Target, ribosomal protein L7/L12 (listed as a 50S subunit protein from the Terrabacteria group): MNKILNLLGLAKKARKLVLGTDTSVAMLKSNKLTLLVIATDASDSTYDKLEKKAYFYQVPVMYKFTTEELSNALGVNQVKVIGITDAGFASAILKEVERGDF
Starting binder, a nanobody numbered sequentially from its first residue: QVQLQESGGGLVQAGGSLRLSCAASGNPISNFTMGWYRQAPGKERELVASIAILGSTKYADSVKGRFTISRDNAKNTVYLQMNSLKPEDTAVYYCAASNYVGLRRGLSGEDFYPYWGQGTQVTVSS

The two are predicted to dock like this:
């Protein structure tokens, strides 16, 4: 199991993330997101809309996993957008990304 | 949108040192991955160093041990300390920023960075 995907599953169990584009945008506007996750196979229009809002609200964007990978990690059907609402989970995910990429 | 301005370039003798600065405005850099690229005449732009949100660093093999990237989020500035400079370090140096976490699937190199500065010339004479 990829450590990042496992952390996403744990964040869901802890109720520290939200699912879907509209909910994630609402949480961005309320300054409650710490990390935005967008499936690599999301539409270009979805990606462009969410990236601009994440940039405006100063939230980093992870664009690394497919809908299938995210949906399997969360035990849900067809999730393309995930908003992390907890700084601890966001920091843990960022640490794993940096460990793998740097 | 974030705007990046490099400074600190110039002419320096081989073996010397320079410190480049990249001042950001428009947005805080605290949630950005920052990078330094360079481009010598007739060559492709290449990654020199990068620094991630939590401070992890990466360097091109050609500069390891000589260059140090650092960030000061309070000053909204990224630095490149360049020691033991060689004539082959002569290039235009560019600051780049990305709000993506890690390497974006299907993107690598320069495409990872949507935001770029204008560049500063570094010339190392023998």
């Amino acid at each position: 199991m990829n450590k990042i995907l496992n952390l996403l599953g744990l964040a869901k169990k802890a109720r520290k993330l939200v699912l879907g584009t509209d909910t994630s945008v609402a949480m961005l506007k309320s300054n409650k997101l710490t990390l935005l996750v967008i499936a690599t196979d999301a539409s270009d229009s979805t990606y462009d809309k969410l990236e601009k809002k994440a940039y405006f609200y100063q939230v980093p964007v992870m664009y690394k996993f497919t809908t299938e990978e995210l949906s399997n990690a969360l035990g849900v059907n067809q999730v393309k957008v995930i908003g992390i609402t907890d700084a601890g989970f966001a920091s843990a995910i960022l640490k794993e990304v940096e460990r793998g990429d740097f | 949108q974030v705007q990046l301005q490099e400074s600190g370039g110039g002419l320096v003798q081989a073996g010397g040192s320079l410190r480049l600065s990249c001042a950001a405005s428009g947005n805080p850099i605290s949630n950005f991955t920052m990078g330094w690229y360079r481009q010598a005449p007739g060559k492709e732009r290449e990654l020199v160093a990068s620094i991630a949100i939590l401070g992890s660093t990466k360097y091109a093999d050609s500069v390891k041990g000589r260059f140090t990237i650092s960030r000061d989020n309070a000053k909204n500035t990224v630095y490149l300390q360049m020691n033991s400079l060689k004539p082959e370090d002569t290039a235009v140096y560019y600051c780049a920023a990305s709000n993506y976490v890690g390497l974006r699937r299907g993107l690598s190199g320069e495409d990872f960075y949507p935001y770029w500065g204008q560049g500063t010339q570094v010339t190392v004479s023998s």

Every structure and every outcome below is computed; nothing here has been measured in a laboratory.

## Round 1: Asn31Ser

Problem: Binder Asn31, in the first binding loop (CDR1), uses its side chain to hydrogen-bond the backbone of target Gln58 and rests against target Pro60. What happens if it becomes the shorter Ser?

Solution: The modelled interaction stays about level, so the best design so far keeps Asn31. Ser31 makes only slight contact with target Gln58 and Pro60. The contacts alone would suggest a loss, so they don't explain this even result.

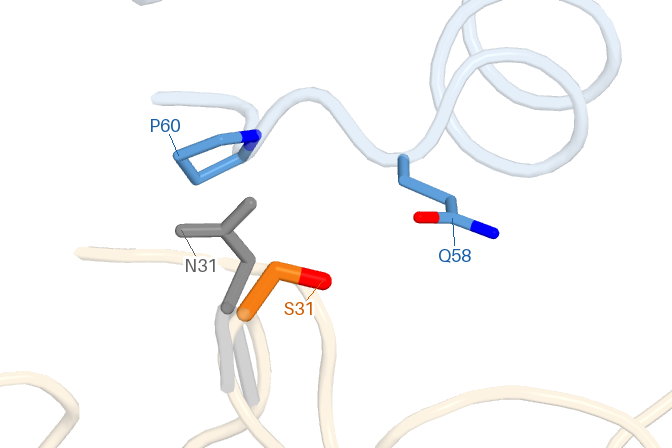
Close-up of Asn31Ser with target residues Gln58 and Pro60; the old side chain is gray, the new one orange and the target blue. The close-ups each come from a single predicted structure, whose polar contacts are dashed; the text goes by what most predictions agree on, which may be fewer bonds.

## Round 2: Pro28Tyr with Gly55Ser

Problem: Binder Pro28, in CDR1, sits against target Gln58. Binder Gly55, in the second loop (CDR2), makes only slight contact with target Glu98. Do a large aromatic residue at 28 and a small polar one at 55 alter the prediction?

Solution: Neither a gain nor a loss of note is predicted, and both changes are left behind. Tyr28 still sits against target Gln58, and Ser55 still only grazes target Glu98. With the contacts so similar, an even result is unsurprising.

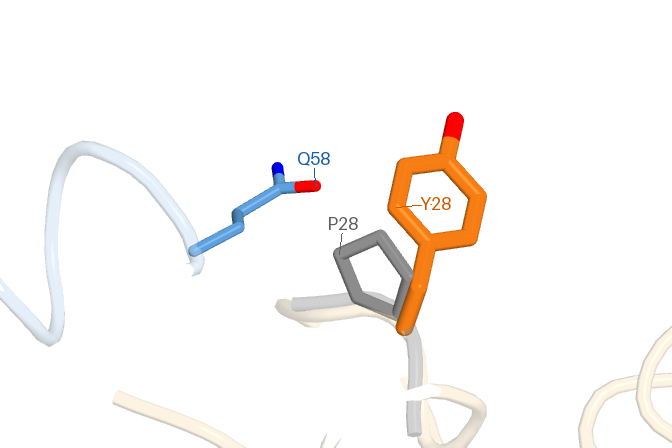
Close-up of Pro28Tyr beside target residue Gln58.

## Round 3: Gly55Lys with Ser56Trp

Problem: Binder Ser56, in CDR2, makes two hydrogen bonds to target Glu98, one from its backbone and one from its side chain, and also touches target Phe102. Its neighbor Gly55 makes slight contact with Glu98. Can a positive charge at 55 and a large aromatic at 56 do more here?

Solution: This pair is strongly disfavored by the calculation, and the best design so far is unchanged. Trp56 lies against target Arg99 and Phe102, but both bonds to Glu98 are gone, and Lys55 forms no salt bridge in their place. New contacts from binder Tyr100, Val101 and Gly102 don't make up for it. Probably a bulky, mostly nonpolar side chain is a poor substitute for a small polar one beside a charged Glu.

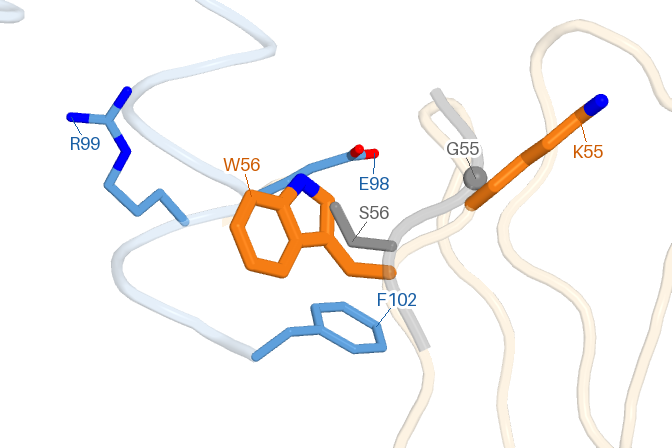
Close-up of Ser56Trp and Gly55Lys with target residues Glu98, Arg99 and Phe102.

## Round 4: Val101Ser with Arg104Tyr

Problem: Binder Val101, in the long third loop (CDR3), touches target Val61, Met62, Leu94 and Val97, and its backbone pairs with that of Val61. Binder Arg104, in the same loop, hydrogen-bonds target Tyr47 and touches Tyr63. What if Val101 turns small and polar while Arg104 becomes an uncharged aromatic?

Solution: The result is expected to be a much weaker binder, and neither change is kept. The model no longer places either new residue reliably, so there are no new contacts to interpret. One plausible reading is that Ser101 gives too little nonpolar surface to a largely nonpolar patch. The two changes came together, so the blame can't be divided.

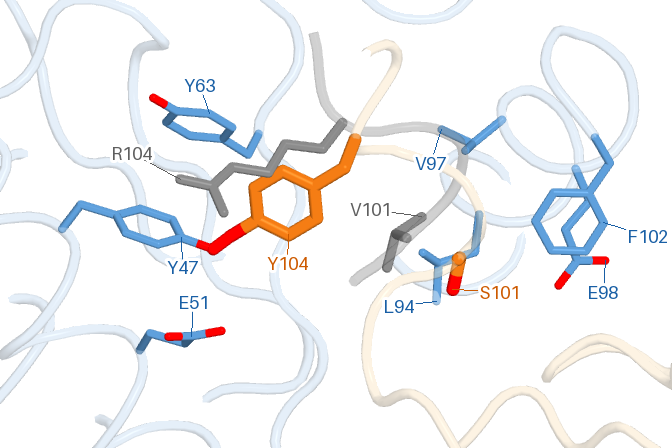
Close-up of Val101Ser and Arg104Tyr with target residues Tyr47, Glu51, Tyr63, Leu94, Val97, Glu98 and Phe102.

## Round 5: Lys58Arg with Asn99Ser

Problem: Binder Lys58, at the edge of CDR2, touches target Phe102. Binder Asn99, in CDR3, pairs backbone to backbone with target Val61. Can Arg replace Lys, and Ser replace Asn, without cost?

Solution: A loss is predicted, and the best design so far stands. Yet Arg58 still touches target Phe102, Ser99 keeps the backbone pairing with Val61, and binder Tyr100 even gains contact with target Tyr63. The listed contacts don't explain the drop.

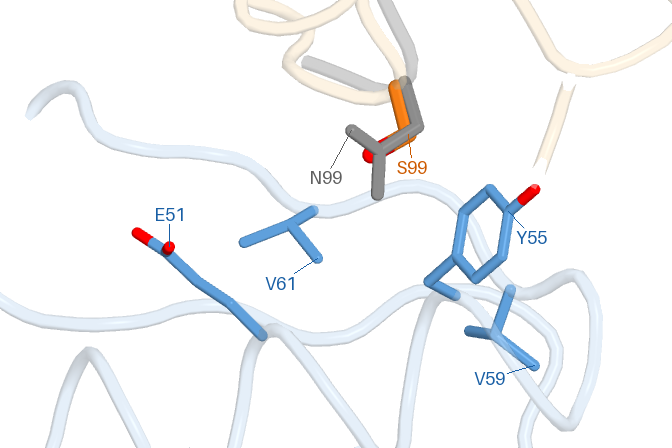
Close-up of Asn99Ser with target residues Glu51, Tyr55, Val59 and Val61.

## Round 6: Asn99Leu

Problem: Binder Asn99 meets the target mainly through its backbone, which pairs with that of target Val61. Does a larger, nonpolar side chain find anything to do here?

Solution: The modelled interaction gets stronger, and Leu99 is carried forward. The pairing with Val61 survives, the backbone of residue 99 also bonds target Tyr55, and the new side chain rests on Tyr55 and Pro60. Binder Val2 gives up its own contacts with Tyr55. The likely gain is nonpolar cover over an aromatic ring and a proline. This change was made alone, so the credit is its own.

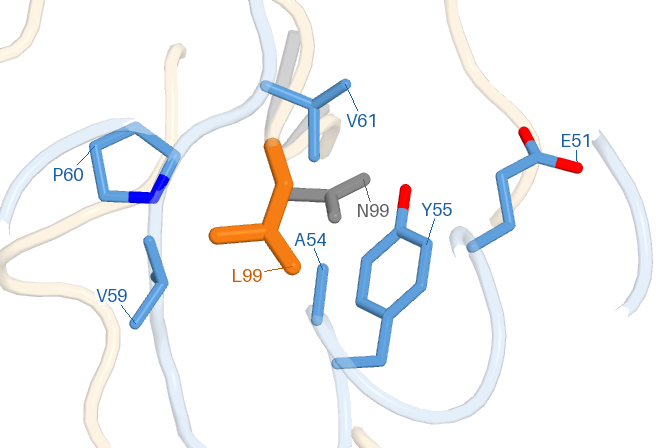
Close-up of Asn99Leu with target residues Glu51, Ala54, Tyr55, Val59, Pro60 and Val61.

## Round 7: Leu54Glu with Tyr115Leu

Problem: Binder Leu54, in CDR2, touches target Leu94, Lys95 and Glu98 and sends a backbone hydrogen bond to Glu98. Binder Tyr115, late in CDR3, lies against target Tyr55. Could a negative charge at 54 exploit Lys95, with a smaller nonpolar residue at 115?

Solution: The calculation disfavors the pair heavily, so Leu54 and Tyr115 remain. Glu54 gains a hydrogen bond to target Ser91 and keeps its earlier neighbors, but forms no salt bridge with Lys95. Leu115 still touches Tyr55, while binder Phe32 lets go of it. A negative charge set next to target Glu98 is a likely part of the trouble, though the round doesn't separate the two changes.

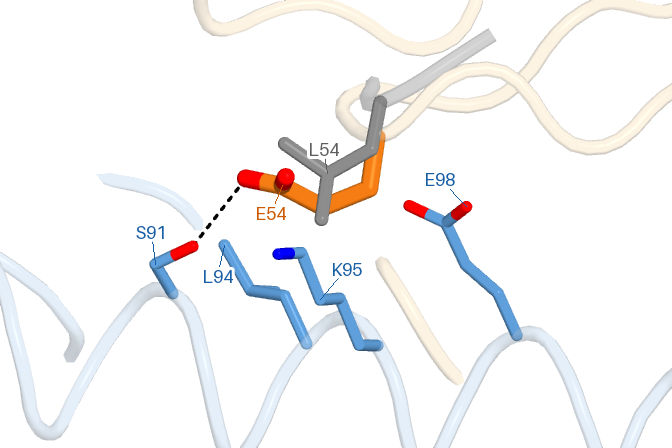
Close-up of Leu54Glu with target residues Ser91, Leu94, Lys95 and Glu98.

## Round 8: Asn31Ser with Pro114Ser

Problem: Asn31Ser returns, now alongside Leu99. Binder Asn31 still bonds the backbone of target Gln58 and touches Pro60, while binder Pro114, in CDR3, rests on target Tyr55. What if both become Ser?

Solution: This version is expected to be a weaker binder, and both changes are dropped. Ser31 keeps its bond to the Gln58 backbone but loses Pro60. Ser114 leaves Tyr55 and only brushes target Glu51. Binder Gln1 and Val2 move onto Tyr55, while the backbone bond from Leu99 to Tyr55 disappears. Perhaps small polar residues cover the nonpolar surface too thinly.

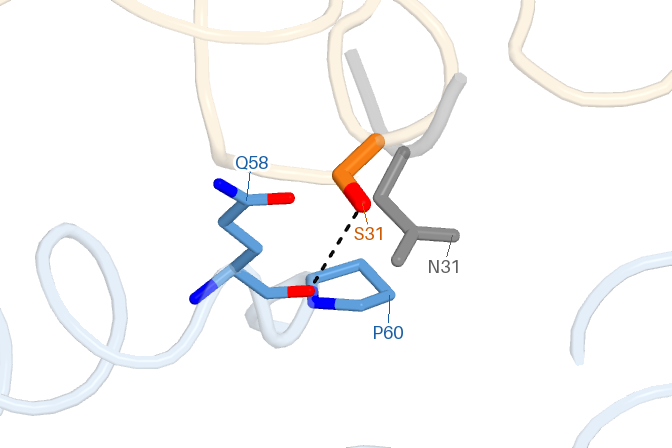
Close-up of Asn31Ser with target residues Gln58 and Pro60.

## Round 9: Asn31Leu with Leu99Val

Problem: Binder Asn31 contributes its bond to the Gln58 backbone; binder Leu99 covers target Tyr55 and Pro60. Would a nonpolar residue at 31 and a slightly shorter one at 99 serve as well?

Solution: A large loss is predicted, and the best design so far keeps Asn31 and Leu99. Leu31 touches target Gln58 but can't replace the side-chain hydrogen bond. Val99 holds Tyr55 and the Val61 pairing, yet loses Pro60 and the backbone bond to Tyr55. The shorter side chain probably covers less, but how much each change costs is unknown.

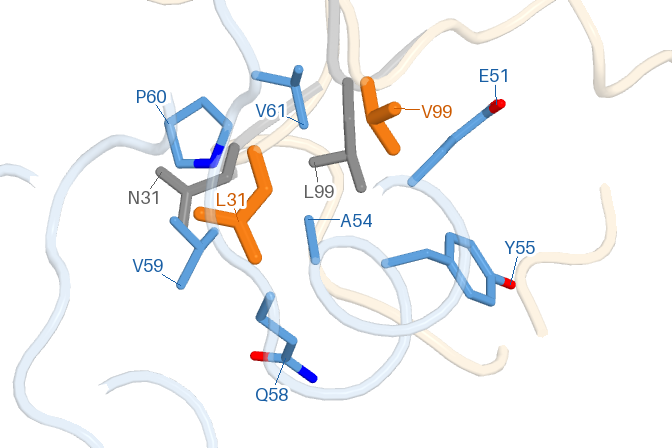
Close-up of Leu99Val and Asn31Leu with target residues Glu51, Ala54, Tyr55, Gln58, Val59, Pro60 and Val61.

## Round 10: Ala52Glu

Problem: Binder Ala52, in CDR2, is a small residue touching target Glu98 and Phe102. Is there room for a longer, negatively charged one?

Solution: The modelled interaction gets weaker, and Ala52 stays. Glu52 sits close to target Glu98, like charge beside like charge, and the contact with Phe102 is lost. Binder Ser56 also trades its bond to the Glu98 side chain for one to the Glu98 backbone and leaves Phe102. Charge repulsion is the likely reason.

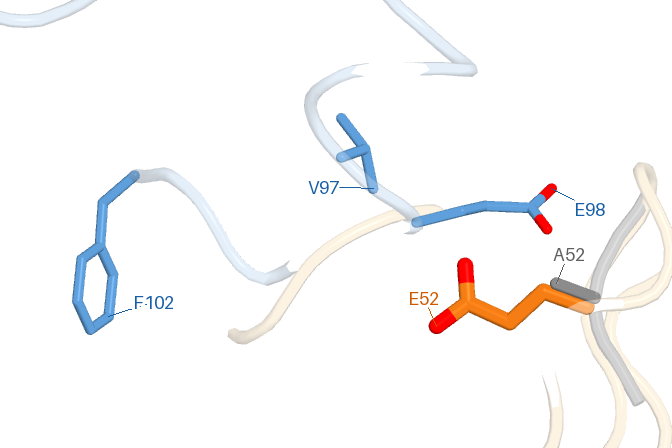
Close-up of Ala52Glu with target residues Val97, Glu98 and Phe102.

## Round 11: Leu99Ser

Problem: Binder Leu99 rests on target Tyr55 and Pro60, with backbone bonds to Tyr55 and Val61. If the side chain shrinks to Ser and nothing else changes, how much of the prediction survives?

Solution: The calculation disfavors it, and Leu99 remains. Ser99 keeps only the backbone pairing with target Val61. Binder Val2 and Asn27 form new bonds to Tyr55, but these don't rescue the prediction. As a lone change, it supports the idea that the nonpolar side chain itself matters.

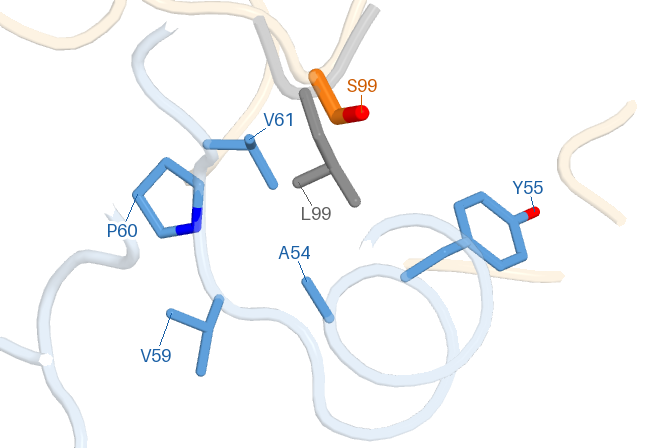
Close-up of Leu99Ser with target residues Ala54, Tyr55, Val59, Pro60 and Val61.

## Round 12: Ser50Gln with Pro114Arg

Problem: Binder Ser50, at the start of CDR2, touches target Phe102, and binder Pro114 rests on target Tyr55. What do a longer polar residue at 50 and a positive charge at 114 bring?

Solution: A gain is predicted, and both changes join the best design so far. Arg114 forms a salt bridge with target Glu51 and still touches Tyr55, while Gln50 makes only slight contact with Phe102. Leu99 now also reaches target Gln58 and Val59. Opposite charges at 114 and Glu51 offer a natural explanation, but the round can't credit Arg114 alone.

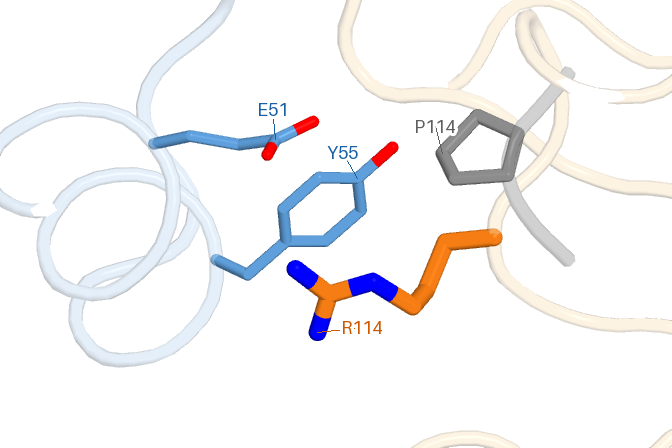
Close-up of Pro114Arg with target residues Glu51 and Tyr55.

## Round 13: Tyr100Lys with Gly106Pro

Problem: Binder Tyr100, in CDR3, hydrogen-bonds target Tyr47 and Glu51 and also touches Val61 and Tyr63. Binder Gly106, further along the loop, has no steady contact with the target. Is it worth trading the aromatic for a positive charge, and the flexible Gly for a rigid Pro?

Solution: The pair is favored by the calculation, and both changes are carried forward. Lys100 gives up the broad contacts of Tyr for a salt bridge with target Glu51, which Arg114 in turn releases. Pro106 still has no steady contact. Elsewhere, the backbone of binder Gly102 pairs with target Tyr63 and Lys64, and Lys58 bonds the backbone of Asp101. Charge matching at Glu51 may help, though the share due to Pro106 is unknown.

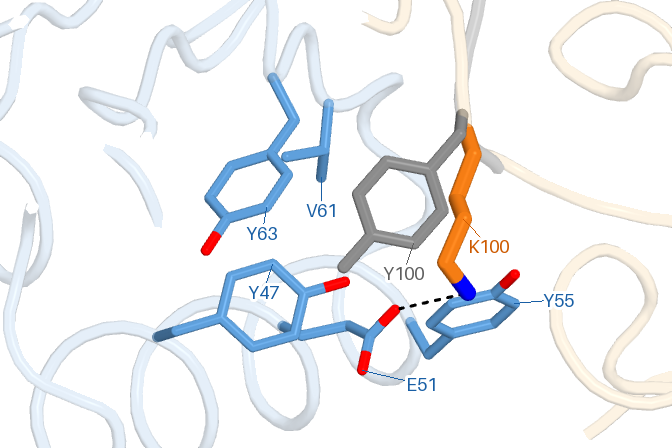
Close-up of Tyr100Lys with target residues Tyr47, Glu51, Tyr55, Val61 and Tyr63.

## Round 14: Asn31Asp with Leu99Phe

Problem: Binder Asn31 bonds the backbone of target Gln58 and touches Pro60. Binder Leu99 covers target Tyr55, Gln58, Val59 and Pro60. Does a negative charge at 31, or a larger aromatic at 99, fit better?

Solution: The result is expected to be a far weaker binder, so neither change is adopted. Asp31 barely meets Gln58. Phe99 touches target Glu51 and Tyr55 but loses Gln58, Val59 and Pro60, and binder Ile53 loses Pro60 and Leu94. Perhaps the bulkier ring can't settle where Leu does, though Asp31 may share the blame.

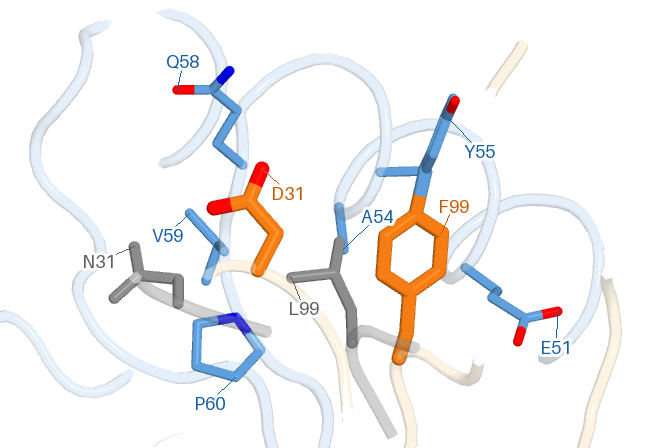
Close-up of Leu99Phe and Asn31Asp with target residues Glu51, Ala54, Tyr55, Gln58, Val59 and Pro60.

## Round 15: Gln50Ser with Lys100Tyr

Problem: Both positions return to their starting residues. Binder Gln50 now touches target Phe102, and Lys100 holds its salt bridge with target Glu51. Are these two still needed?

Solution: The predicted loss is large, and Gln50 and Lys100 stay. Tyr100 recovers its hydrogen bonds to target Tyr47 and Glu51 and its wider contacts, yet the prediction falls. Gly102 loses its pairing with Lys64, and Ser50 only skims Phe102. Losing the opposite charge at Glu51 is a likely factor, but the two reversals aren't separated.

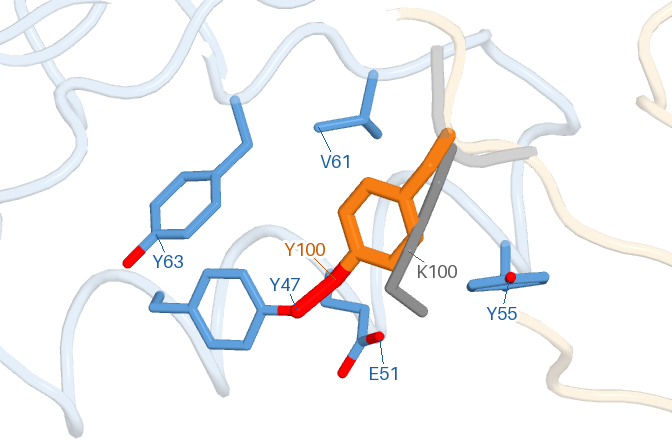
Close-up of Lys100Tyr with target residues Tyr47, Glu51, Tyr55, Val61 and Tyr63.

## Round 16: Leu103Thr

Problem: Binder Leu103, in CDR3, makes only slight contact with target Tyr63, Lys64 and Asp101. Can a smaller, more polar residue stand in?

Solution: The modelled interaction weakens, and Leu103 is retained. Thr103 itself has slight contacts much like before, without Lys64. The clearer losses lie elsewhere: binder Lys58 drops its bond to the Asp101 backbone, and Val101 leaves Pro60. Residue 103 may act mainly through its neighbors, but the contacts don't settle it.

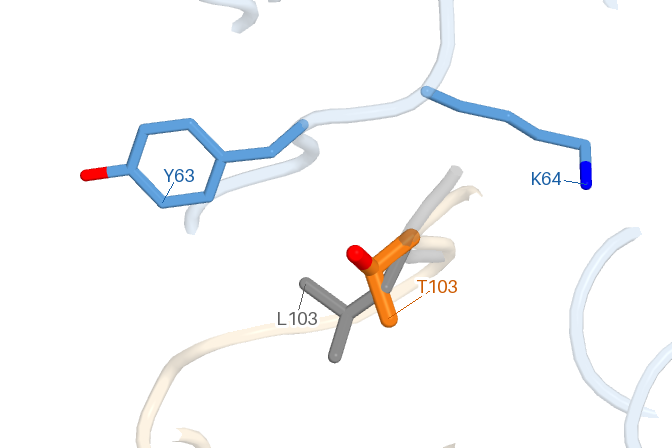
Close-up of Leu103Thr with target residues Tyr63 and Lys64.

## Round 17: Leu103Phe

Problem: The same binder Leu103 barely meets the target. Would a large aromatic side chain make more of target Tyr63?

Solution: A loss is predicted here too, and Leu103 remains. Phe103 does rest on Tyr63, but neighboring binder Arg104 loses its salt bridge with target Glu69 and its contacts with Lys64. The bulkier ring probably costs more at Arg104 than it earns at Tyr63.

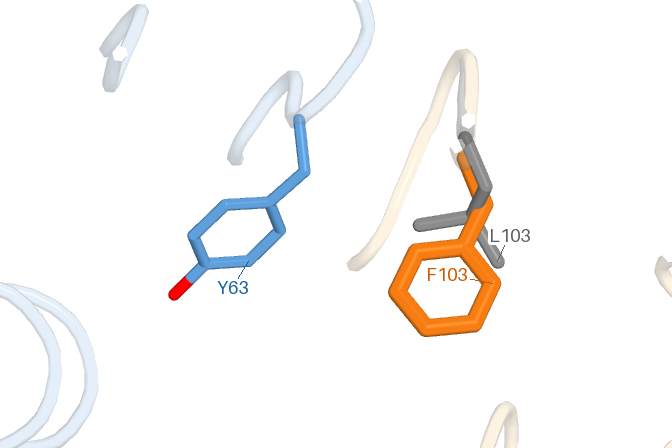
Close-up of Leu103Phe with target residue Tyr63.

## Round 18: Leu99Asn with Arg114Pro

Problem: Again two starting residues return. Binder Leu99 covers target Tyr55, Gln58, Val59 and Pro60, and Arg114 touches Tyr55. What becomes of the interface without them?

Solution: This is expected to be a weaker binder, and both reversals are rejected. Asn99 keeps only the backbone pairing with target Val61, Pro114 has no steady contact, and Lys100 loses its salt bridge with Glu51. Less nonpolar cover at 99 is a likely cause, with an unknown share from 114.

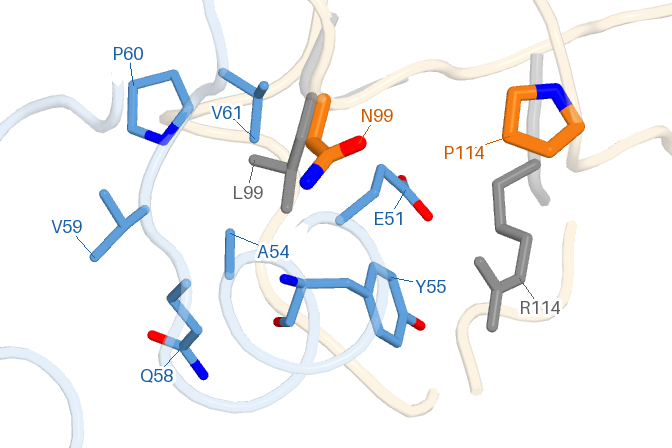
Close-up of Leu99Asn and Arg114Pro with target residues Glu51, Ala54, Tyr55, Gln58, Val59, Pro60 and Val61.

## The design that comes out

The overall best is the design from Round 13, which carries Ser50Gln, Asn99Leu, Tyr100Lys, Gly106Pro and Pro114Arg. It is predicted to bind far more strongly than the starting nanobody.

Best design: QVQLQESGGGLVQAGGSLRLSCAASGNPISNFTMGWYRQAPGKERELVAQIAILGSTKYADSVKGRFTISRDNAKNTVYLQMNSLKPEDTAVYYCAASLKVGLRRPLSGEDFYRYWGQGTQVTVSS

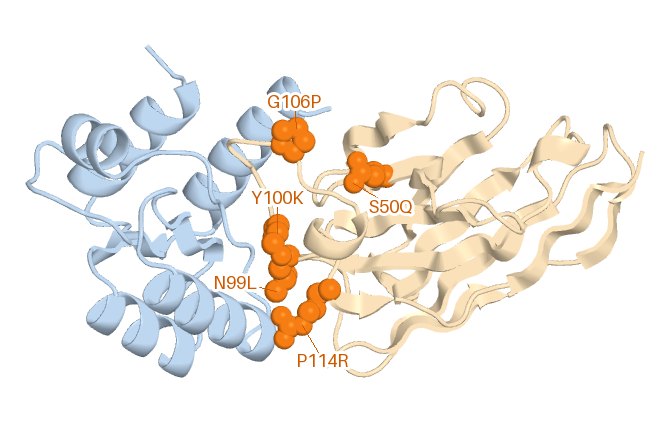
The whole complex, with the target pale blue, the binder pale orange and the side chains that differ from the start shown as orange spheres.

## What this target wants from a binder

The clearest lesson is at binder position 99. The predictions favor Leu, which covers target Tyr55 and Pro60: it gains when introduced alone and loses when cut to Ser. Val, Phe and Asn also fare worse, though always alongside another change.

Near target Glu51, the predictions favor positive charge, with Lys at 100 and Arg at 114, but neither was tested alone. Gln50 and Pro106 arrived in those same pairs, so their own value is open.

Around target Glu98, they favor a small residue at 52, and probably Ser at 56 and nonpolar Leu at 54. Added negative charge is best avoided there: Glu52 loses on its own, and Glu54 loses in a pair.

In CDR3, Leu suits 103 better than either Thr or Phe. Val101 and Arg104 look worth keeping, the first for nonpolar contact and the second for its charge facing Glu69, although they were replaced only together. Asn31 is less certain: Ser matched it once, and its other replacements came in losing pairs. Positions 28 and 55 tolerated one modest pair of changes, so they seem to matter less.